# Nanobody design against a bacterial nucleotidyltransferase domain-containing protein

Target sequence: MREIASQCATHLAQHYDVEAVYLFGSLAGGRPIHERSDIDLAIAGLPAKRYFSALKELWSFLPPDAELDLVPLEDARPPLREIILREGNLLYERQWLSPAQD

Starting nanobody, numbered sequentially along the chain like the target: QVQLVESGGGLVQAGGSLRLSCAASGFTSSNYHVWWYRQAPGKEREWVAAILKSGDITWYADSVKGRFTISRDNAKNTVYLQMNSLKPEDTAVYYCNVLAGRGSPNPGEYWGQGTQVTVSA

This is the structural model for those sequences.
């Protein structure tokens, strides 16, 4: 599942120009959230009108019985947002200055 | 079987209100997201509003913010679009679009047939 989460983050970064993707919940070693999700991602910088297409495309990476939840970080209630930022694993963050420049 | 039926459209004068309903069957009570789109004659389909499966997160297109409110009643498997302060430019066929989660009986994307809203000057 963690490998699929990384594939999802890469896809979002390449196709949706998002600002950040976090892995959270039990797969990230944090507290379980509501249980019908096998992969819990939070995303910053995804426009609301593109959320539907993004979620559909991420579902294509999942095995048949897996569920993915995609939380828009800007719209999450503050307690959930704080848990994600504190306990989540950052999978992707847009670089304003390329880190490859060293 | 999944079935989406929009209702509540009609003819209203500018400044008036309508409430659209999207009745959905075949879903779990919480495991689907809903979008409203609209399409005026000769125009591209335009996103209007969304409500995520949690019910906590709602989004609106700028053209309708402050005038439209999306809500959901999971016990009835119905999503509502309350449209206030209607303008002639809100005239369109309104569609609900559902994305049902992988844990639902019928996962995937579904569209209703649409309901006509006409706002006269």
């Amino acid at each position: 599942m963690r490998e699929i989460a990384s594939q999802c983050a890469t896809h979002l970064a390449q196709h949706y120009d998002v600002e950040a993707v976090y892995l959270f919940g039990s797969l990230a070693g944090g507290r379980p959230i509501h249980e019908r999700s096998d992969i819990d991602l939070a995303i910053a910088g995804l426009p609301a009108k593109r959320y539907f297409s993004a979620l559909k495309e991420l579902w294509s990476f999942l095995p048949p019985d897996a569920e993915l939840d995609l939380v828009p970080l800007e719209d999450a209630r503050p307690p959930l947002r704080e848990i994600i930022l504190r306990e989540g694993n950052l999978l992707y963050e847009r670089q304003w200055l390329s880190p490859a420049q060293d | 079987q999944v079935q989406l039926v929009e209702s509540g459209g009609g003819l209203v004068q500018a400044g008036g209100s309508l409430r659209l309903s999207c009745a959905a069957s075949g879903f779990t009570s919480s495991n689907y997201h809903v979008w409203w789109y609209r399409q005026a004659p000769g125009k591209e389909r335009e996103w209007v509003a969304a409500i995520l499966k949690s019910g906590d997160i709602t989004w609106y297109a700028d053209s309708v913010k402050g005038r439209f409110t999306i809500s959901r009643d999971n016990a009835k498997n119905t999503v509502y679009l309350q449209m206030n302060s209607l303008k002639p430019e809100d005239t369109a066929v309104y569609y609900c679009n559902v994305l049902a989660g992988r844990g639902s009986p019928n996962p995937g994307e579904y569209w209703g047939q649409g309901t006509q809203v006409t706002v006269s000057a």

All structures and binding effects here were computed, and would need experiments to confirm them.

## Charged contacts and the CDR loops

On this prediction, D56E/E109K would make binding far weaker than in the starting design. Binder D56 in CDR2 had formed a salt bridge with target R77, while E109 in CDR3 had paired with target K56 and rested against F52. The variant could not be placed reliably on the target. A lysine facing K56 would turn attraction into repulsion, a plausible cause, although the longer acid at 56 may also have contributed.

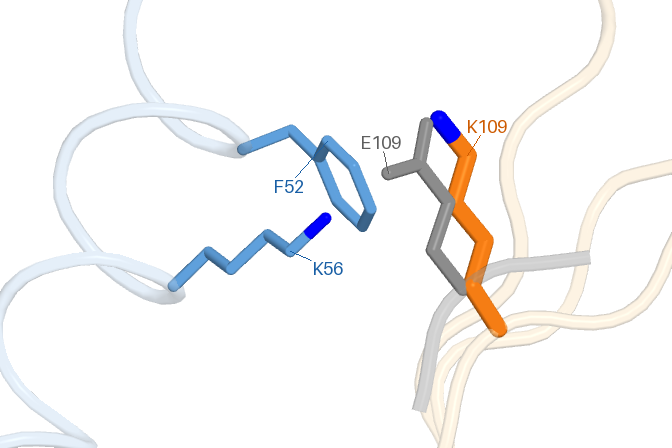
E109K beside target F52 and K56, with the old side chain in gray, the new one in orange and target residues in blue. Each close-up shows one of several predicted models, with close polar atoms joined by dashes; the discussion ignores those that don't recur across predictions.

K53H in CDR2 brought predicted binding down against the running best, still the starting design. The lysine had grazed target E67 and D69, and the histidine only brushed D69. These contacts were slight, but a shorter, mostly uncharged side chain probably gained less from the two nearby acids.

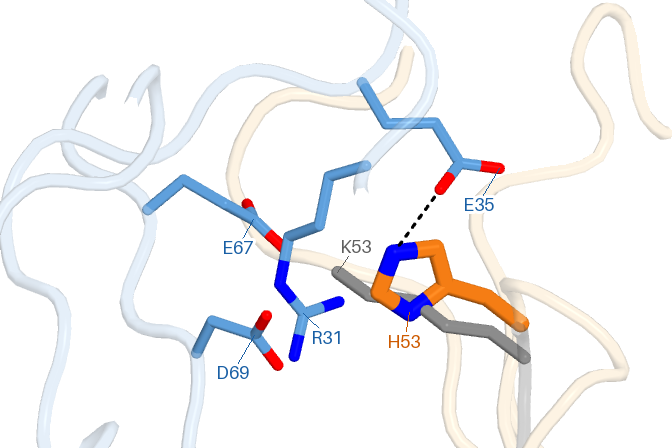
K53H with target R31, E35, E67 and D69.

With A100H/R102I in CDR3, computed affinity held about level. Binder R102 had lain against target W59 and hydrogen-bonded to the backbone of W59, P63 and P64. Isoleucine, whose side chain cannot make such bonds, settled against target D65 and A66 instead, and binder G103 lost its backbone bond to target E67. H100 did not keep the alanine's faint touch on target W59. The new packing may have offset the lost bonds, but the pair was not kept.

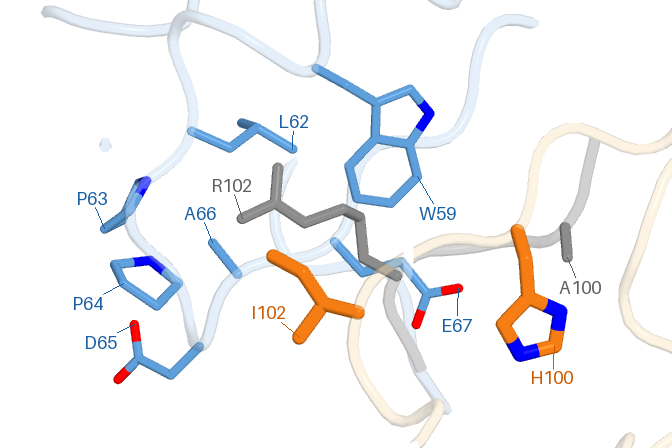
A100H/R102I with target W59 and the loop from L62 to E67.

I57D was predicted to make binding far weaker. The CDR2 isoleucine had packed against target P72 and D75, and with aspartate no dependable binding pose emerged. The change removed a hydrophobic surface and set a negative charge next to the target's own D75, and either could account for the result.

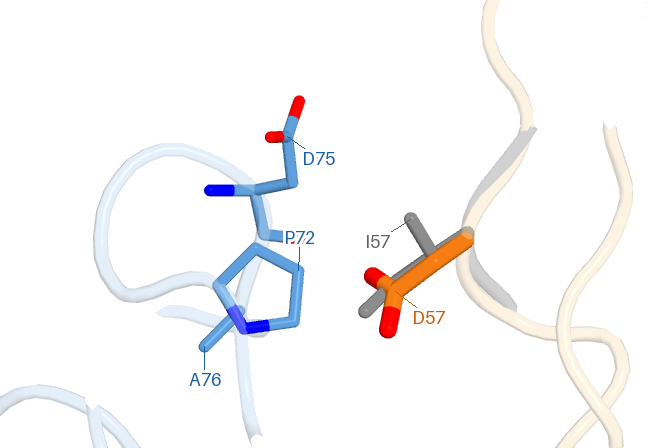
I57D laid onto the earlier design's pose, with target P72, D75 and A76.

N31D/P107Y left modelled binding flat against the running best. In CDR1, N31 had only skimmed target E67, whereas D31 made a salt bridge with target R36. In CDR3, P107 had lacked a steady partner, whereas Y107 reached target W59. The added contacts do not explain the flat result, and the starting design stayed in place.

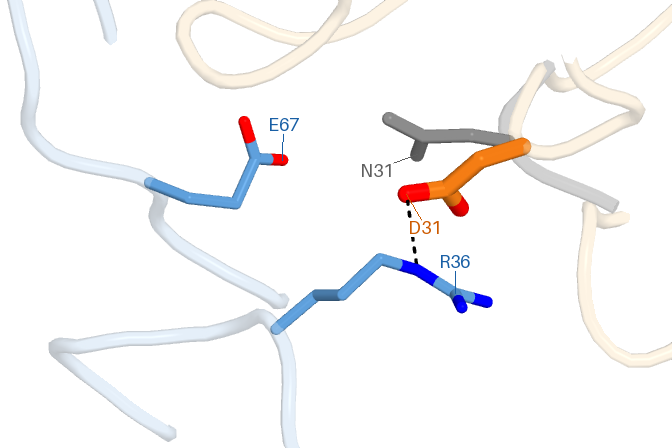
N31D with target R36 and E67.

## The aromatic patch and the neighboring target loops

As a result of W35V, predicted affinity rose by a large margin, and this variant became the running best. The tryptophan had packed against target Y51 and F52, on a helix. Valine touched only F52, but binder H33, A50 and L52 now closed in on that ring too. Binder N97 lost contact with F52, L99 with target L55, and R102 with the backbone of target P63. The bulky indole may have been keeping its neighbors from seating around F52.

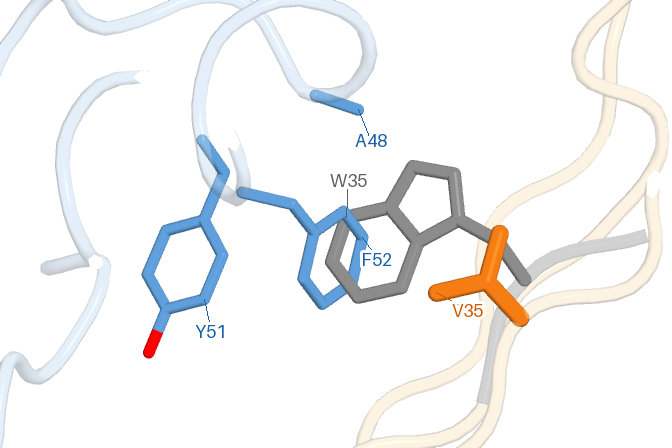
W35V with target A48, Y51 and F52.

N31Y/R102D was expected to make binding weaker. In the running best, binder N31 had hydrogen-bonded to target E67, and R102 had both packed against target W59 and L62 and bonded to their backbone. Y31 found no lasting contact, and D102 barely reached target D65 and A66. Aspartate is short and would be unwelcome beside D65, but the lost CDR1 bond could also have mattered.

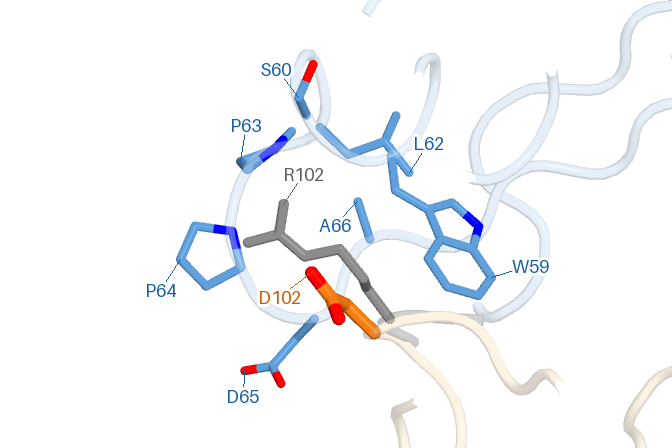
R102D with target W59, S60 and the loop from L62 to A66.

W59H/G103R on the binder sent predicted binding up, and both changes were carried forward. In CDR2, histidine retained the tryptophan's packing on target A48 and D75 and its hydrogen bond to D75, but gave up Y51, F52 and P72. In CDR3, a backbone bond from glycine to target A66 gave way to a broad network. R103 formed a salt bridge with target D38, bonded to the backbone of R36 and D65, and lay along E67, bonding to it through its own backbone.

Elsewhere, binder H33 gained target Y51, N97 regained F52 and L99 regained L55, while binder A50 and L52 left F52 and I57 left P72. Arginine seemed well suited to this acidic region, though this variant could not apportion the gain between its two changes.

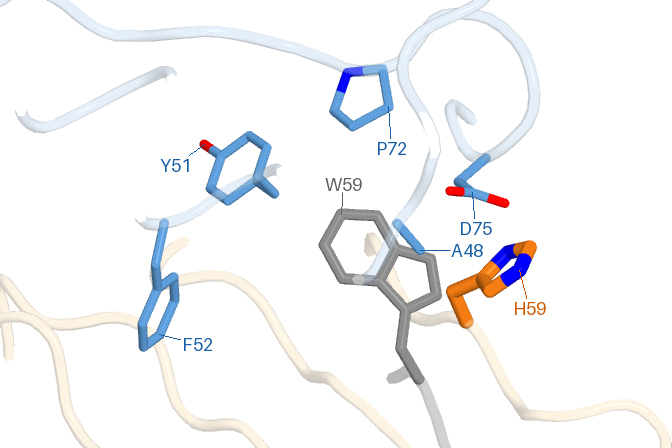
Binder W59H with target A48, Y51, F52, P72 and D75.

With V34A/R103Q, computed affinity fell steeply. Binder position 34 was at the fringe of target F52 with either side chain. Q103 preserved the contacts with target D65 and E67 but lost the D38 salt bridge and the bond to the R36 backbone, and binder D56 came away from target R77. The contacts pointed toward the missing charge and reach at 103, although V34A was not tested separately.

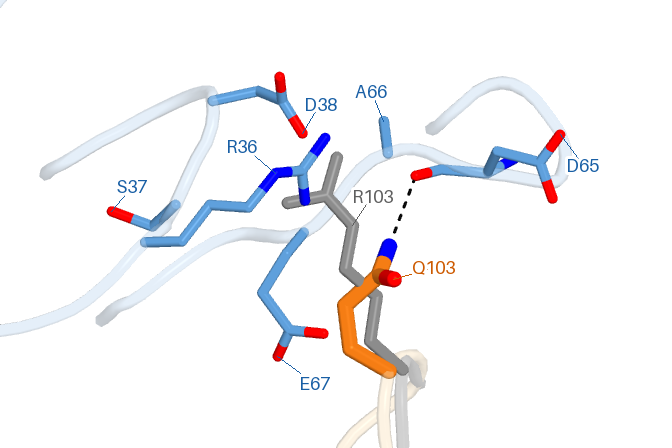
R103Q with target R36, S37, D38, D65, A66 and E67.

## CDR2 and the adjoining framework

On this prediction, T58V would make little difference to binding, and it was not adopted. Threonine and valine are similar in size and shape, and each made only glancing contact with target D75. The hydroxyl at binder 58 apparently did little for the interface.

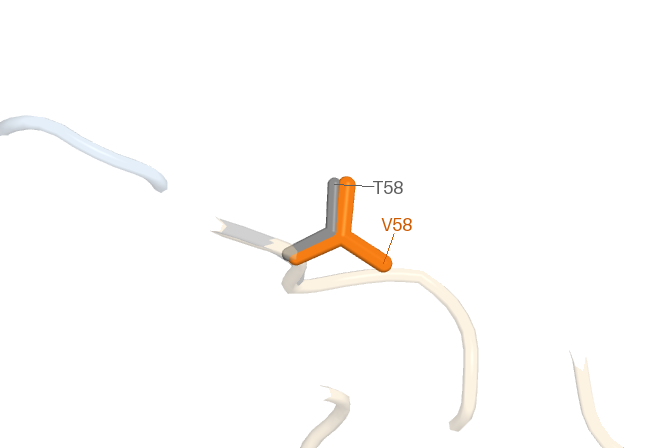
T58V, with no target residue close enough to be drawn.

V34A/A50I moved modelled binding up and became the running best. Binder A50 had been without a steady contact, whereas I50 packed against both target Y51 and F52. Binder I57 also picked up target A76, and position 34 remained marginal. The isoleucine probably filled space beside the aromatic rings, though it was not tested alone. Because V34A appeared in both this gain and the earlier steep loss, R103Q looked the likelier cause of that loss.

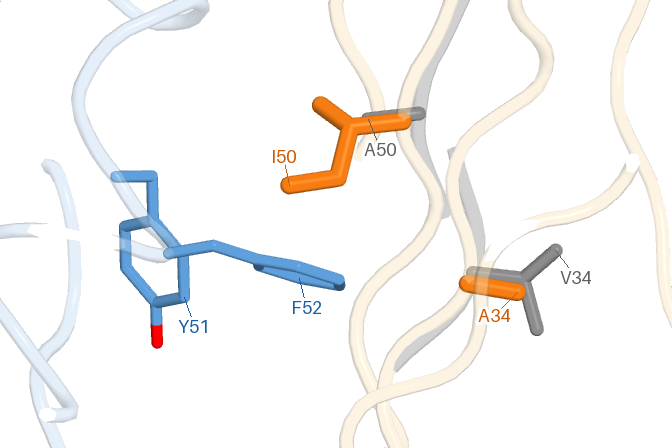
V34A/A50I with target Y51 and F52.

## CDR3 along the helix, and the contacts on either side

As a result of L99K/R102P, predicted affinity dropped sharply, and the model produced no convincing complex. Binder L99 had nestled among target F52, L55, K56 and W59. R102 had packed on target W59 and L62, bonded to the backbone of P63 and A66, and used its own backbone to bond with E67. Lysine would bring charge into a largely hydrophobic site beside K56, while proline lacks a backbone NH and restricts the loop. Either could have been disruptive.

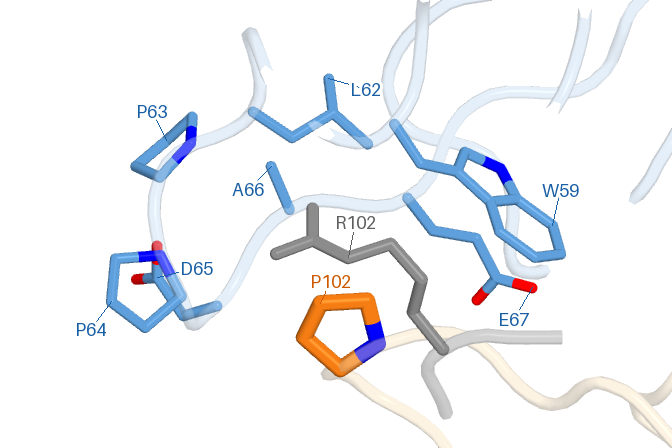
R102P with target W59 and the loop from L62 to E67.

A100P was computed to make binding weaker. Both residues only grazed target W59, so the differences lay elsewhere. Binder E109 gained packing on target K56, but N31 lost its hydrogen bond to target E67, K53 lost its salt bridge to the same residue, and I57 left target A76. Proline may have reshaped CDR3 enough to shift the other loops.

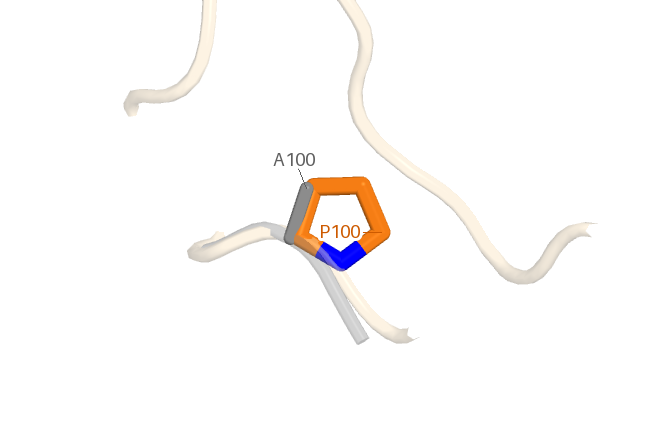
A100P, with no target residue near enough to be drawn.

V35W/K53R took predicted binding far below the running best and left the pose uncertain. Binder V35 had packed on target F52, and K53 had by this stage been bridging target E67 and D69. Arginine kept the charge but altered its geometry. The restored tryptophan may have crowded F52, especially with I50 now present. That reading agreed with the earlier gain from W35V, without excluding a cost from K53R.

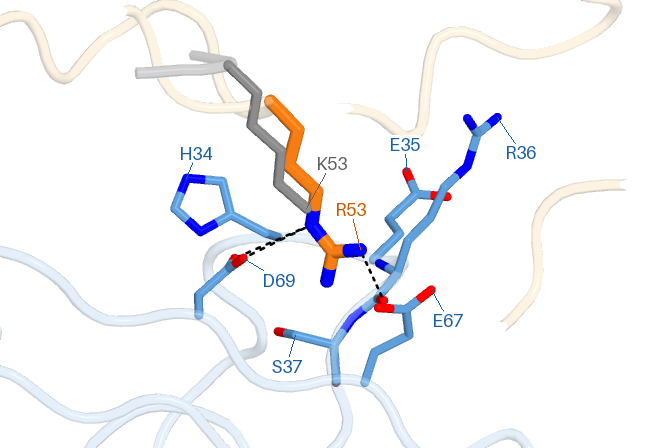
K53R with target H34, E35, R36, S37, E67 and D69.

With L99Q/A100S, expected affinity decreased greatly, and no well-defined pose was found. Glutamine replaced the leucine lying against target F52, L55, K56 and W59, while serine replaced an alanine that scarcely met target W59. As with L99K, a polar side chain in this hydrophobic site was the likely problem, although both variants carried a second change.

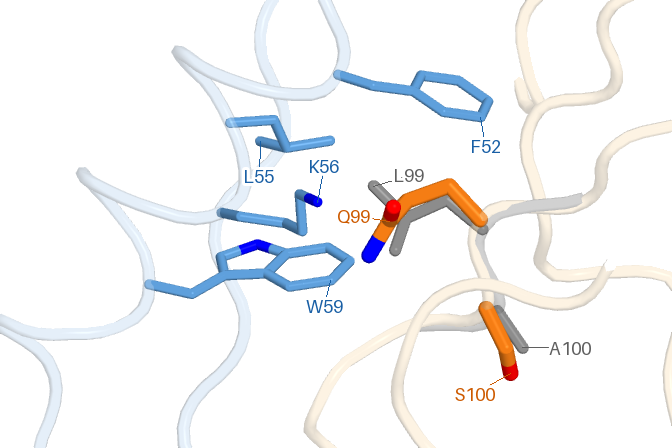
L99Q/A100S laid onto the earlier design's pose, with target F52, L55, K56 and W59.

On this prediction, N31D/H59W would make binding weaker. D31 lost the asparagine's hydrogen bond to target E67 and made no stable contact in its place. Binder W59 kept the histidine's contacts with target A48 and D75 and added Y51 and P72. However, binder I50 moved off Y51 and F52 onto A48, and K53 lost its salt bridge to E67, while I57 regained P72. The larger ring may have displaced I50, and an acid near E67 may have added to the cost.

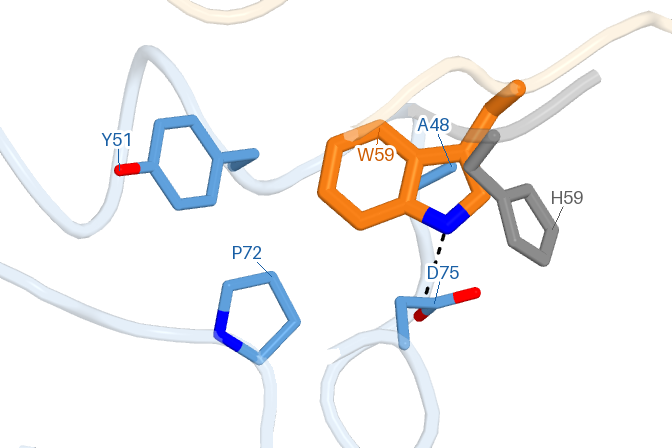
Binder H59W with target A48, Y51, P72 and D75.

## The complete interface

The best design overall carried V34A/W35V/A50I/W59H/G103R. It had a confidently modelled interface and was predicted to bind far better than the starting nanobody.

Final sequence: QVQLVESGGGLVQAGGSLRLSCAASGFTSSNYHAVWYRQAPGKEREWVAIILKSGDITHYADSVKGRFTISRDNAKNTVYLQMNSLKPEDTAVYYCNVLAGRRSPNPGEYWGQGTQVTVSA

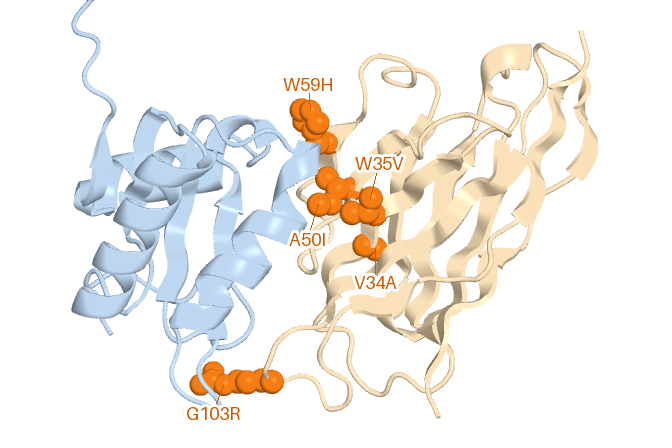
The final complex, with the target in pale blue, the binder in pale orange and side chains that differ from the start as orange spheres.

The predictions favor a close, uncrowded fit around target Y51 and F52. Binder V35 and I50 supplied compact hydrophobic side chains there, supported by H33, L52 and N97, while W47 covered target A48 and K49. The smaller side chain at 35 was the clearest single gain. The preferred designs also kept leucine at binder 99 against the helix, isoleucine at 57 near target D75 and A76, and histidine at 59 for a hydrogen bond to D75 with little bulk.

Around that core, the predictions favor complementary polar groups: binder R103 toward target D38, K53 toward E67 and D69, N31 toward E67, and E109 toward K56. R102 bonded to the target's loop backbone, although a variant with isoleucine there fared about as well as its parent.

The models argue against aspartate at binder 57, histidine at 53 and proline at 100, each tested alone. With less certainty, since these came in pairs, they also disfavor polar residues at 99, aspartate or proline at 102, loss of the positive charge at 103, lysine at 109, and tryptophan at 59 alongside I50.